# Reshaping a minibinder against a Paraglaciecola carrier domain

The starting design was a 90-residue minibinder that laid its first and third helices against a carrier domain-containing protein from Paraglaciecola. The target sequence may represent just one domain of that protein.

Target sequence: MTHDEIQSLVFAALELTNQSREDDAQVPISPETALFGKQGHLDSMGLVALLIDIEDMLLDQDIQVSLSDERAMSAANSPFKNVSSLVEHIDKLLSGE

Starting binder: SSPAARAYAEFVRATLHILEQMRFLLRIQFADEIERDPELADLVAELVREWRPVAIELGKITDRQERRRKLLKVLEVLKDDFKGIVKARQ

The two helices met over a largely hydrophobic, helical stretch of the target bearing M45, L47, V48, A49 and I52. The binder covered it with I18, M22 and L25 from helix 1 and with L72 and L75 from helix 3. Around the edges, binder H17 and Q29 hydrogen-bonded to target S66 and S44, respectively, while binder R64 and R68 formed salt bridges with target D60 and D53.

Each candidate was built on the current lead, the best design up to that point, and compared with it. All structures and binding effects here were computed, with nothing measured experimentally.

## Q21L and E76Q

Binder Q21, on helix 1, lay against target S68, and E76, on helix 3, against target M45. With leucine and glutamine in their places, the modelled interaction got stronger, and this candidate became the current lead.

The leucine kept the old contact and reached target V48 and F80, greasy neighbors that plausibly suited it better than an amide. Q76 stayed on target M45, while binder K79 found a salt bridge with target D43. Either change could have contributed.

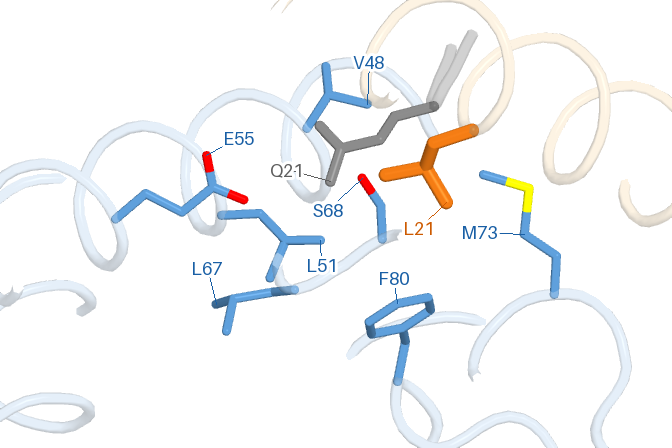
Q21L, with the old side chain in gray, the new one in orange, and target residues including V48, S68 and F80 in blue. Throughout, dashed lines are the polar contacts of just the one model drawn; the discussion ignores those that don't recur across predictions.

## M22F and L71W

Aromatic rings replaced binder M22, which rested on target S44 and M45, and L71, which only grazed target I52. Predicted binding was sharply reduced.

F22 reached target V48 as binder L21 lost it, and W71 remained marginal. The phenylalanine may have crowded its neighbor, though the bulky tryptophan could also have been costly.

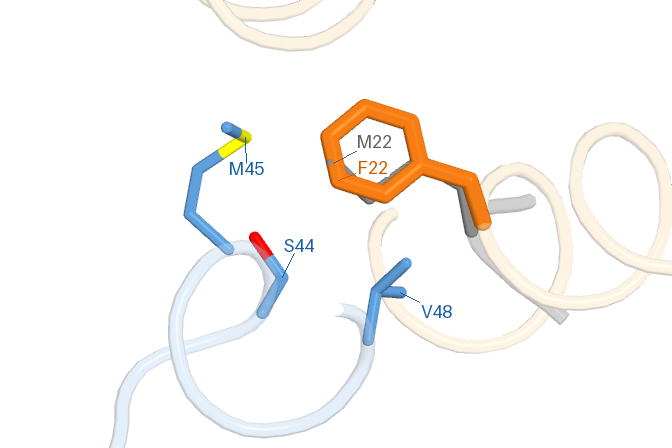
M22F beside target S44, M45 and V48.

## E10N and Q76K

Before these changes, binder E10 touched target Q64 and binder Q76 touched target M45. The pair left predicted binding essentially unchanged and was not kept.

Both contacts survived. N10 added a hydrogen bond to target Q64 while binder K79 lost one to target S44, perhaps an even trade.

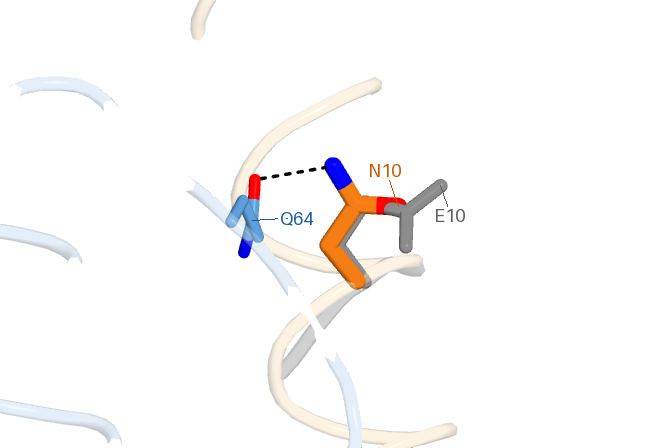
E10N next to target Q64.

## R64V and Q76L

Binder R64 paired with target D56 and D60 in the current lead, while Q76 sat against target M45. Making both hydrophobic was predicted to weaken binding greatly.

The valine still touched target D56 but could form no salt bridges. L76 stayed on target M45, and binder K79 lost its polar links to target D43 and S44. A short, nonpolar side chain was probably a poor partner for the aspartates, although its effect was not isolated.

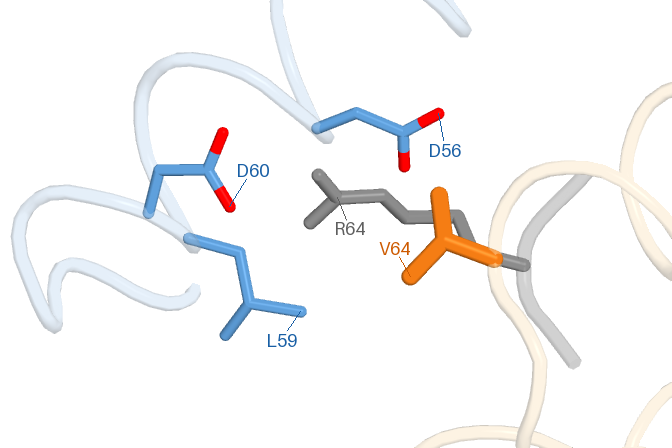
R64V with target D56, L59 and D60.

## F11V and I18A

This candidate trimmed two helix 1 side chains: F11, which contacted target L59, and I18, which contacted target I52. By the model, it was less likely to bind.

Neither smaller residue stayed in regular contact with the target, so lost hydrophobic coverage was the likely cost.

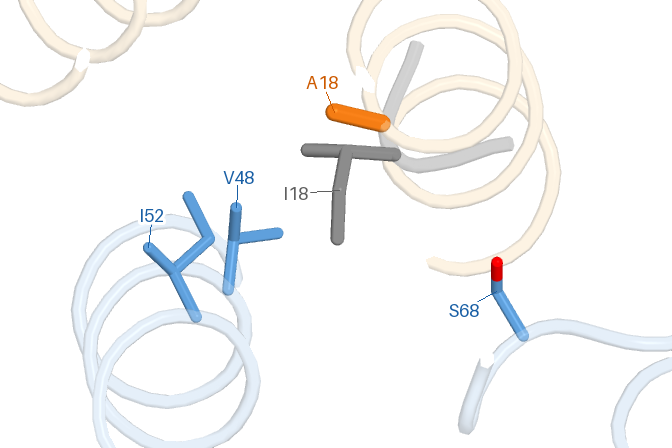
I18A and target V48, I52 and S68.

## R68P and L75E

On helix 3, R68 leaned on target I52 and paired with target D53, while L75 covered target M45 and V48. The modelled interaction became much weaker with proline and glutamate there.

The binder settled differently, with P68 still touching target I52 and E75 hydrogen-bonding to target S44. The missing salt bridge, a proline within a helix and a charge beside a hydrophobic patch were all plausible causes.

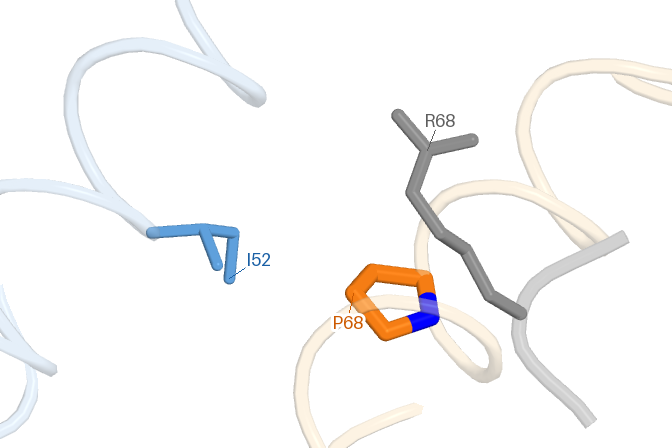
R68P near target I52, with the earlier binder superimposed on the new pose.

## H17N

Binder H17 hydrogen-bonded to target S66 and lay against both that serine and target D69. Changing it alone to asparagine made little difference to predicted binding, and the current lead stood.

N17 preserved the hydrogen bond without the packing, suggesting that the ring's extra surface mattered little.

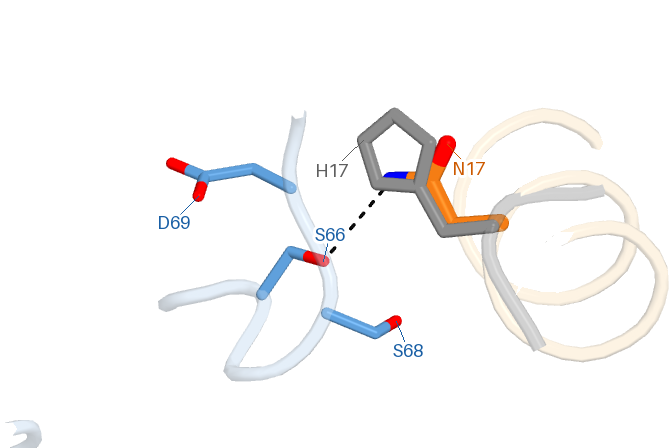
H17N alongside target S66, S68 and D69.

## R68N and L71M

Asparagine replaced binder R68, the partner of target D53 and I52, and methionine replaced binder L71, at the fringe of that isoleucine. Predicted binding was reduced.

N68 kept target I52 but lost the salt bridge, and M71 made no lasting contact. Both replacements tried at binder position 68 gave up target D53, which pointed to a useful charge pair, though neither was tested alone.

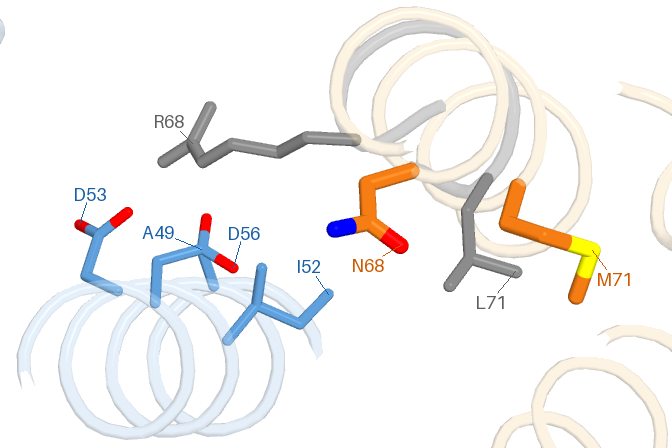
R68N and L71M with target A49, I52, D53 and D56.

## L72F

Binder L72 nestled among target M45, A49 and I52. Phenylalanine at this one position made the design far less likely to bind, by the model.

The ring kept those neighbors and added target V48, but over on helix 1, H17 lost its hold on target S66 and D69. A rigid, bulky side chain here may have kept the two helices from seating together.

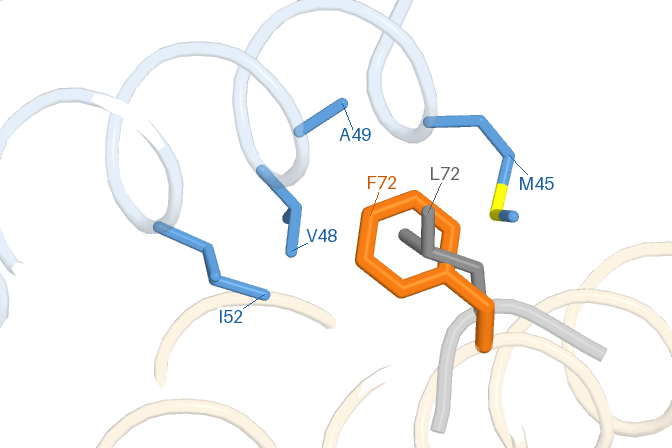
L72F among target M45, V48, A49 and I52.

## I18L and I28V

These conservative changes involved binder I18, against target I52, and binder I28, against target F36. The modelled interaction was about as strong as before, and neither was carried forward.

Each new residue retained its partner. Similar aliphatic side chains apparently sufficed, even though binder L21 slipped off target V48 and binder M22 off target M45.

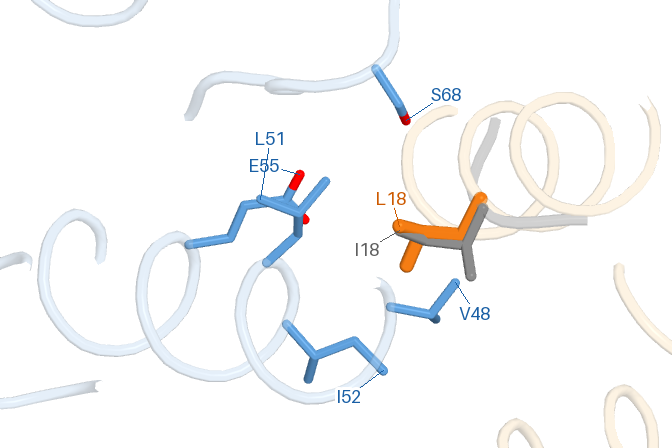
I18L near target V48, L51 and I52.

## H17N and Q29E

The change to binder H17, which contacted target S66 and D69, returned alongside glutamate for binder Q29, which by then only brushed target S44. Predicted binding improved, and both changes entered the current lead.

N17 hydrogen-bonded to target S66 and made a backbone hydrogen bond with target S68. E29 settled against target F36, D43 and S44, bonding to the serine's side chain and backbone despite the aspartate's like charge. Since H17N alone had been neutral, Q29E probably supplied the gain, by itself or in concert with N17.

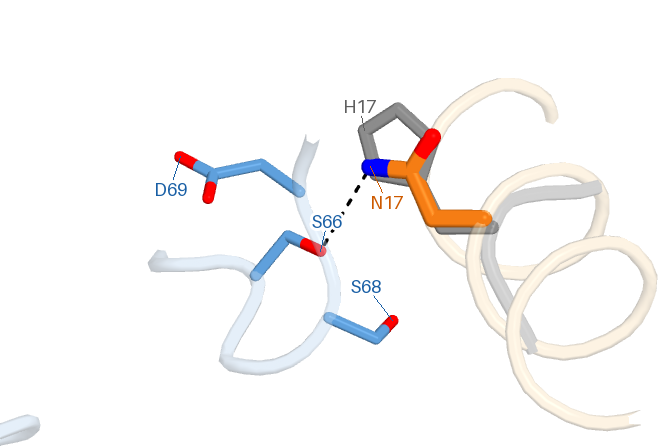
H17N shown with target S66, S68 and D69.

## R27F

Binder R27, on helix 1, had no consistent partner on the target. Phenylalanine there was predicted to strengthen binding, making this candidate the current lead.

The ring lay against target E70, and the binder repositioned itself. Its R13 met target L59 and Q64 as its E10 and F11 drew away, and its N17 switched from target S66 to E55. The benefit may have come as much from this new seating as from the ring's own contact.

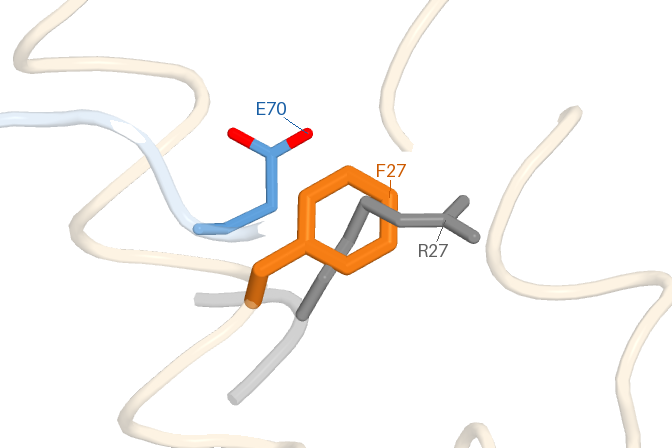
R27F beside target E70, with the earlier binder overlaid on the new pose.

## E10Q and E29R

Binder E10 now skimmed target L59, while E29 touched and hydrogen-bonded to target S44. Neutralizing the first and reversing the charge of the second left predicted binding about level, so the current lead was retained.

Q10 had no stable partner, and R29 touched target S44 without the hydrogen bond. In this arrangement, a negative charge at binder position 29 seemed dispensable.

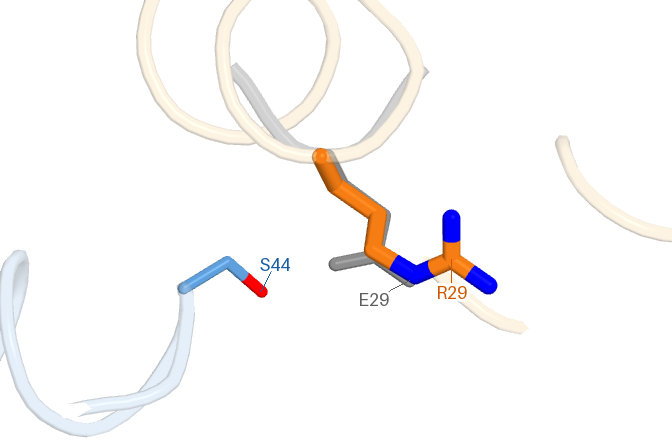
E29R next to target S44.

## F24S and Q76V

Binder F24 was surrounded by target L47, V48, L51, S68, D69, E70 and F80, whereas Q76 hardly reached target M45. With serine and valine substituted, the modelled interaction got weaker.

S24 hydrogen-bonded to target E70, V76 met target M45, and the binder moved, losing its R13 contacts and the bond from N17 to target E55. Emptying the largely hydrophobic pocket around the ring was the likelier cause.

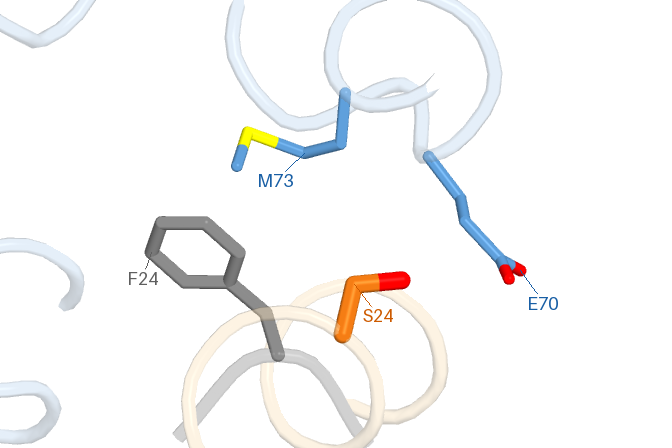
F24S with target E70 and M73, the earlier binder aligned to the new pose.

## E20K and Q76L

Lysine replaced binder E20, a hydrogen-bond partner of target S66, and leucine replaced Q76, at the edge of target M45. The model rated this candidate about as likely to bind, and it was set aside.

K20 only glanced off target S66 and S68, while L76 rested on target M45. The lost bond seemed inexpensive. Tolerance of Q76L also cast suspicion on R64V in the earlier pairing, although the binder sat differently then.

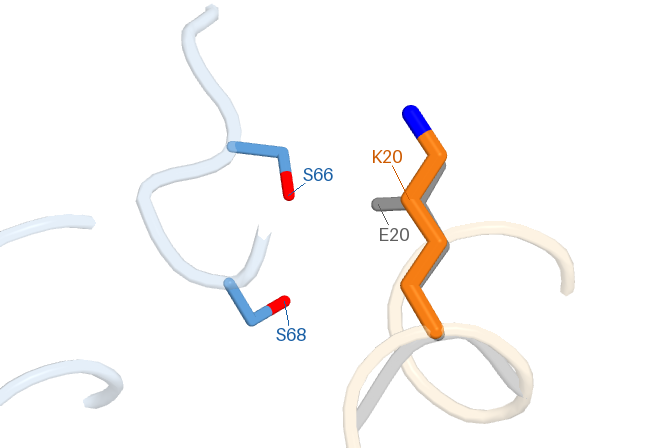
E20K near target S66 and S68.

## R64Y and L72M

Binder R64 formed a salt bridge with target D60 and bonded to the backbone of target D56, while L72 covered target M45 and A49. Predicted binding held roughly steady with tyrosine and methionine, and the current lead stayed.

Y64 lay along target I52 and D56, hydrogen-bonding to target D53 and the I52 backbone. These contacts, beyond what valine had offered, may have compensated for the salt bridge. M72 kept the leucine's partners, perhaps flexing where phenylalanine could not.

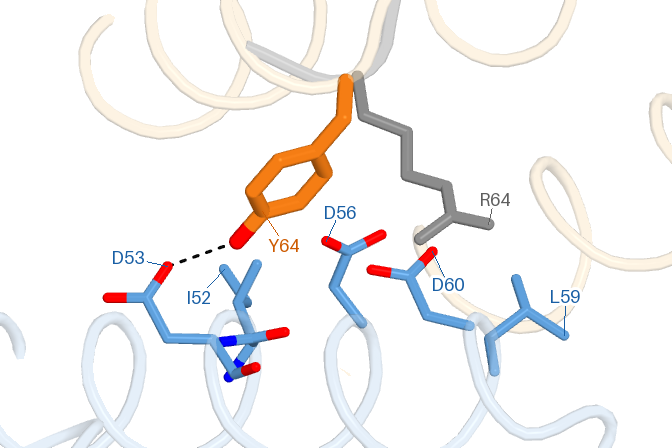
R64Y among target I52, D53, D56 and D60.

## L21W and F24H

Tryptophan replaced binder L21, by now against target I52, and histidine replaced F24 in the pocket lined by target L47, V48, L51 and F80. Together they were predicted to weaken binding severely.

The binder adopted another orientation, in which W21 contacted target L51, S68, M73 and F80, and H24 touched only target M73. The tryptophan appeared to claim part of the pocket without reproducing the phenylalanine's fit, but the two effects could not be separated.

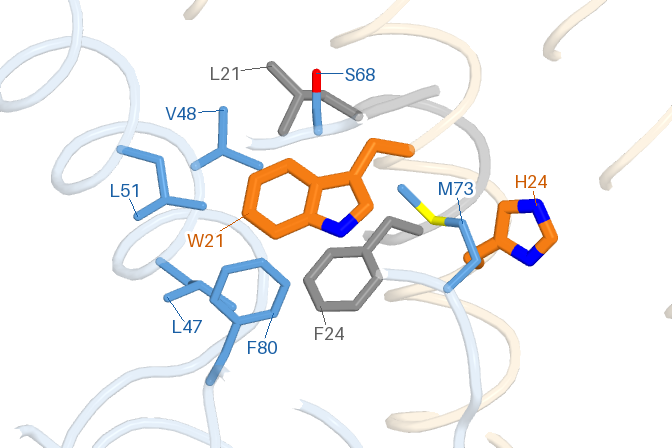
L21W and F24H with target L51, S68, M73 and F80, the earlier binder superimposed on the new pose.

## L21Y and L25K

Binder L21 contacted target I52, and L25 spanned target S44, M45 and V48. Tyrosine and lysine produced no appreciable change in the modelled interaction and were not adopted.

Y21 spread across target V48, L51, I52, E55 and S68, hydrogen-bonding to E55 and the I52 backbone. K25 kept the leucine's neighbors and bonded to target S44. The richer contacts did not explain the flat result, though partly burying a charge may have offset them.

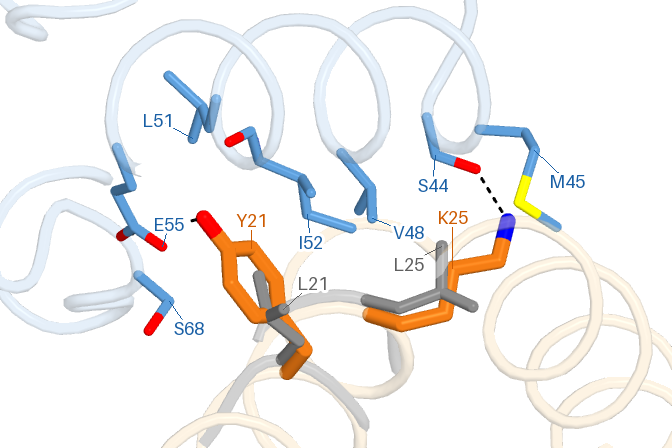
L21Y and L25K with target S44, M45, V48, I52 and E55.

## The final design and what the target wants

The best design overall was the R27F candidate, carrying H17N, Q21L, R27F, Q29E and E76Q. Its predicted binding was greatly improved over the start, and its interface was modelled with confidence.

Final binder: SSPAARAYAEFVRATLNILELMRFLLFIEFADEIERDPELADLVAELVREWRPVAIELGKITDRQERRRKLLKVLQVLKDDFKGIVKARQ

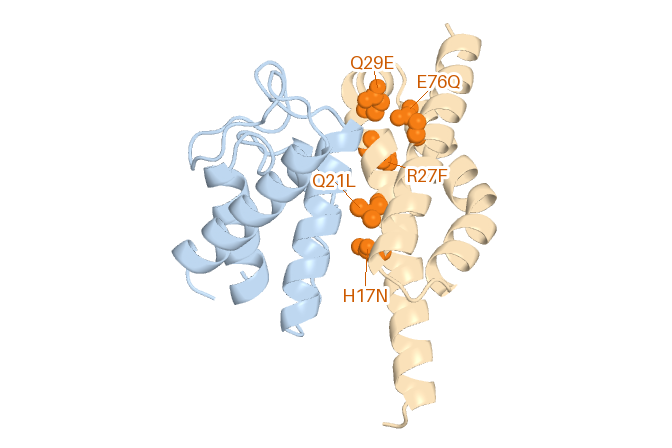
The whole final complex, with the target in pale blue, the binder in pale orange and side chains that differ from the start as orange spheres.

The predictions favored a hydrophobic center built from both helices. On helix 1, that meant phenylalanine at 24 against target L47, V48, L51 and F80, flanked by binder L21, L25 and I28. Phenylalanine at 27, beside target E70, was the only change to improve predicted binding when made alone. On helix 3, it meant leucine or flexible methionine at 72 and leucine at 75, over target M45.

At the rim, the model preferred arginine at binder position 68, facing target D53, and a long side chain able to hydrogen-bond at binder position 64. Glutamate at binder position 29 appeared to help at target S44, though arginine was later tolerated. Binder positions 10, 17, 20 and 76 also accepted substitutions.

The predictions argued most directly against phenylalanine at binder position 72. From paired changes, they also disfavored small or polar residues at binder position 24, trimming 11 and 18, bulky rings at 22 and 71, valine at 64, proline or asparagine at 68, and glutamate at 75. Extra local contacts were no guarantee of stronger predicted binding, which seemed to depend more on how well both helices sat on the target together.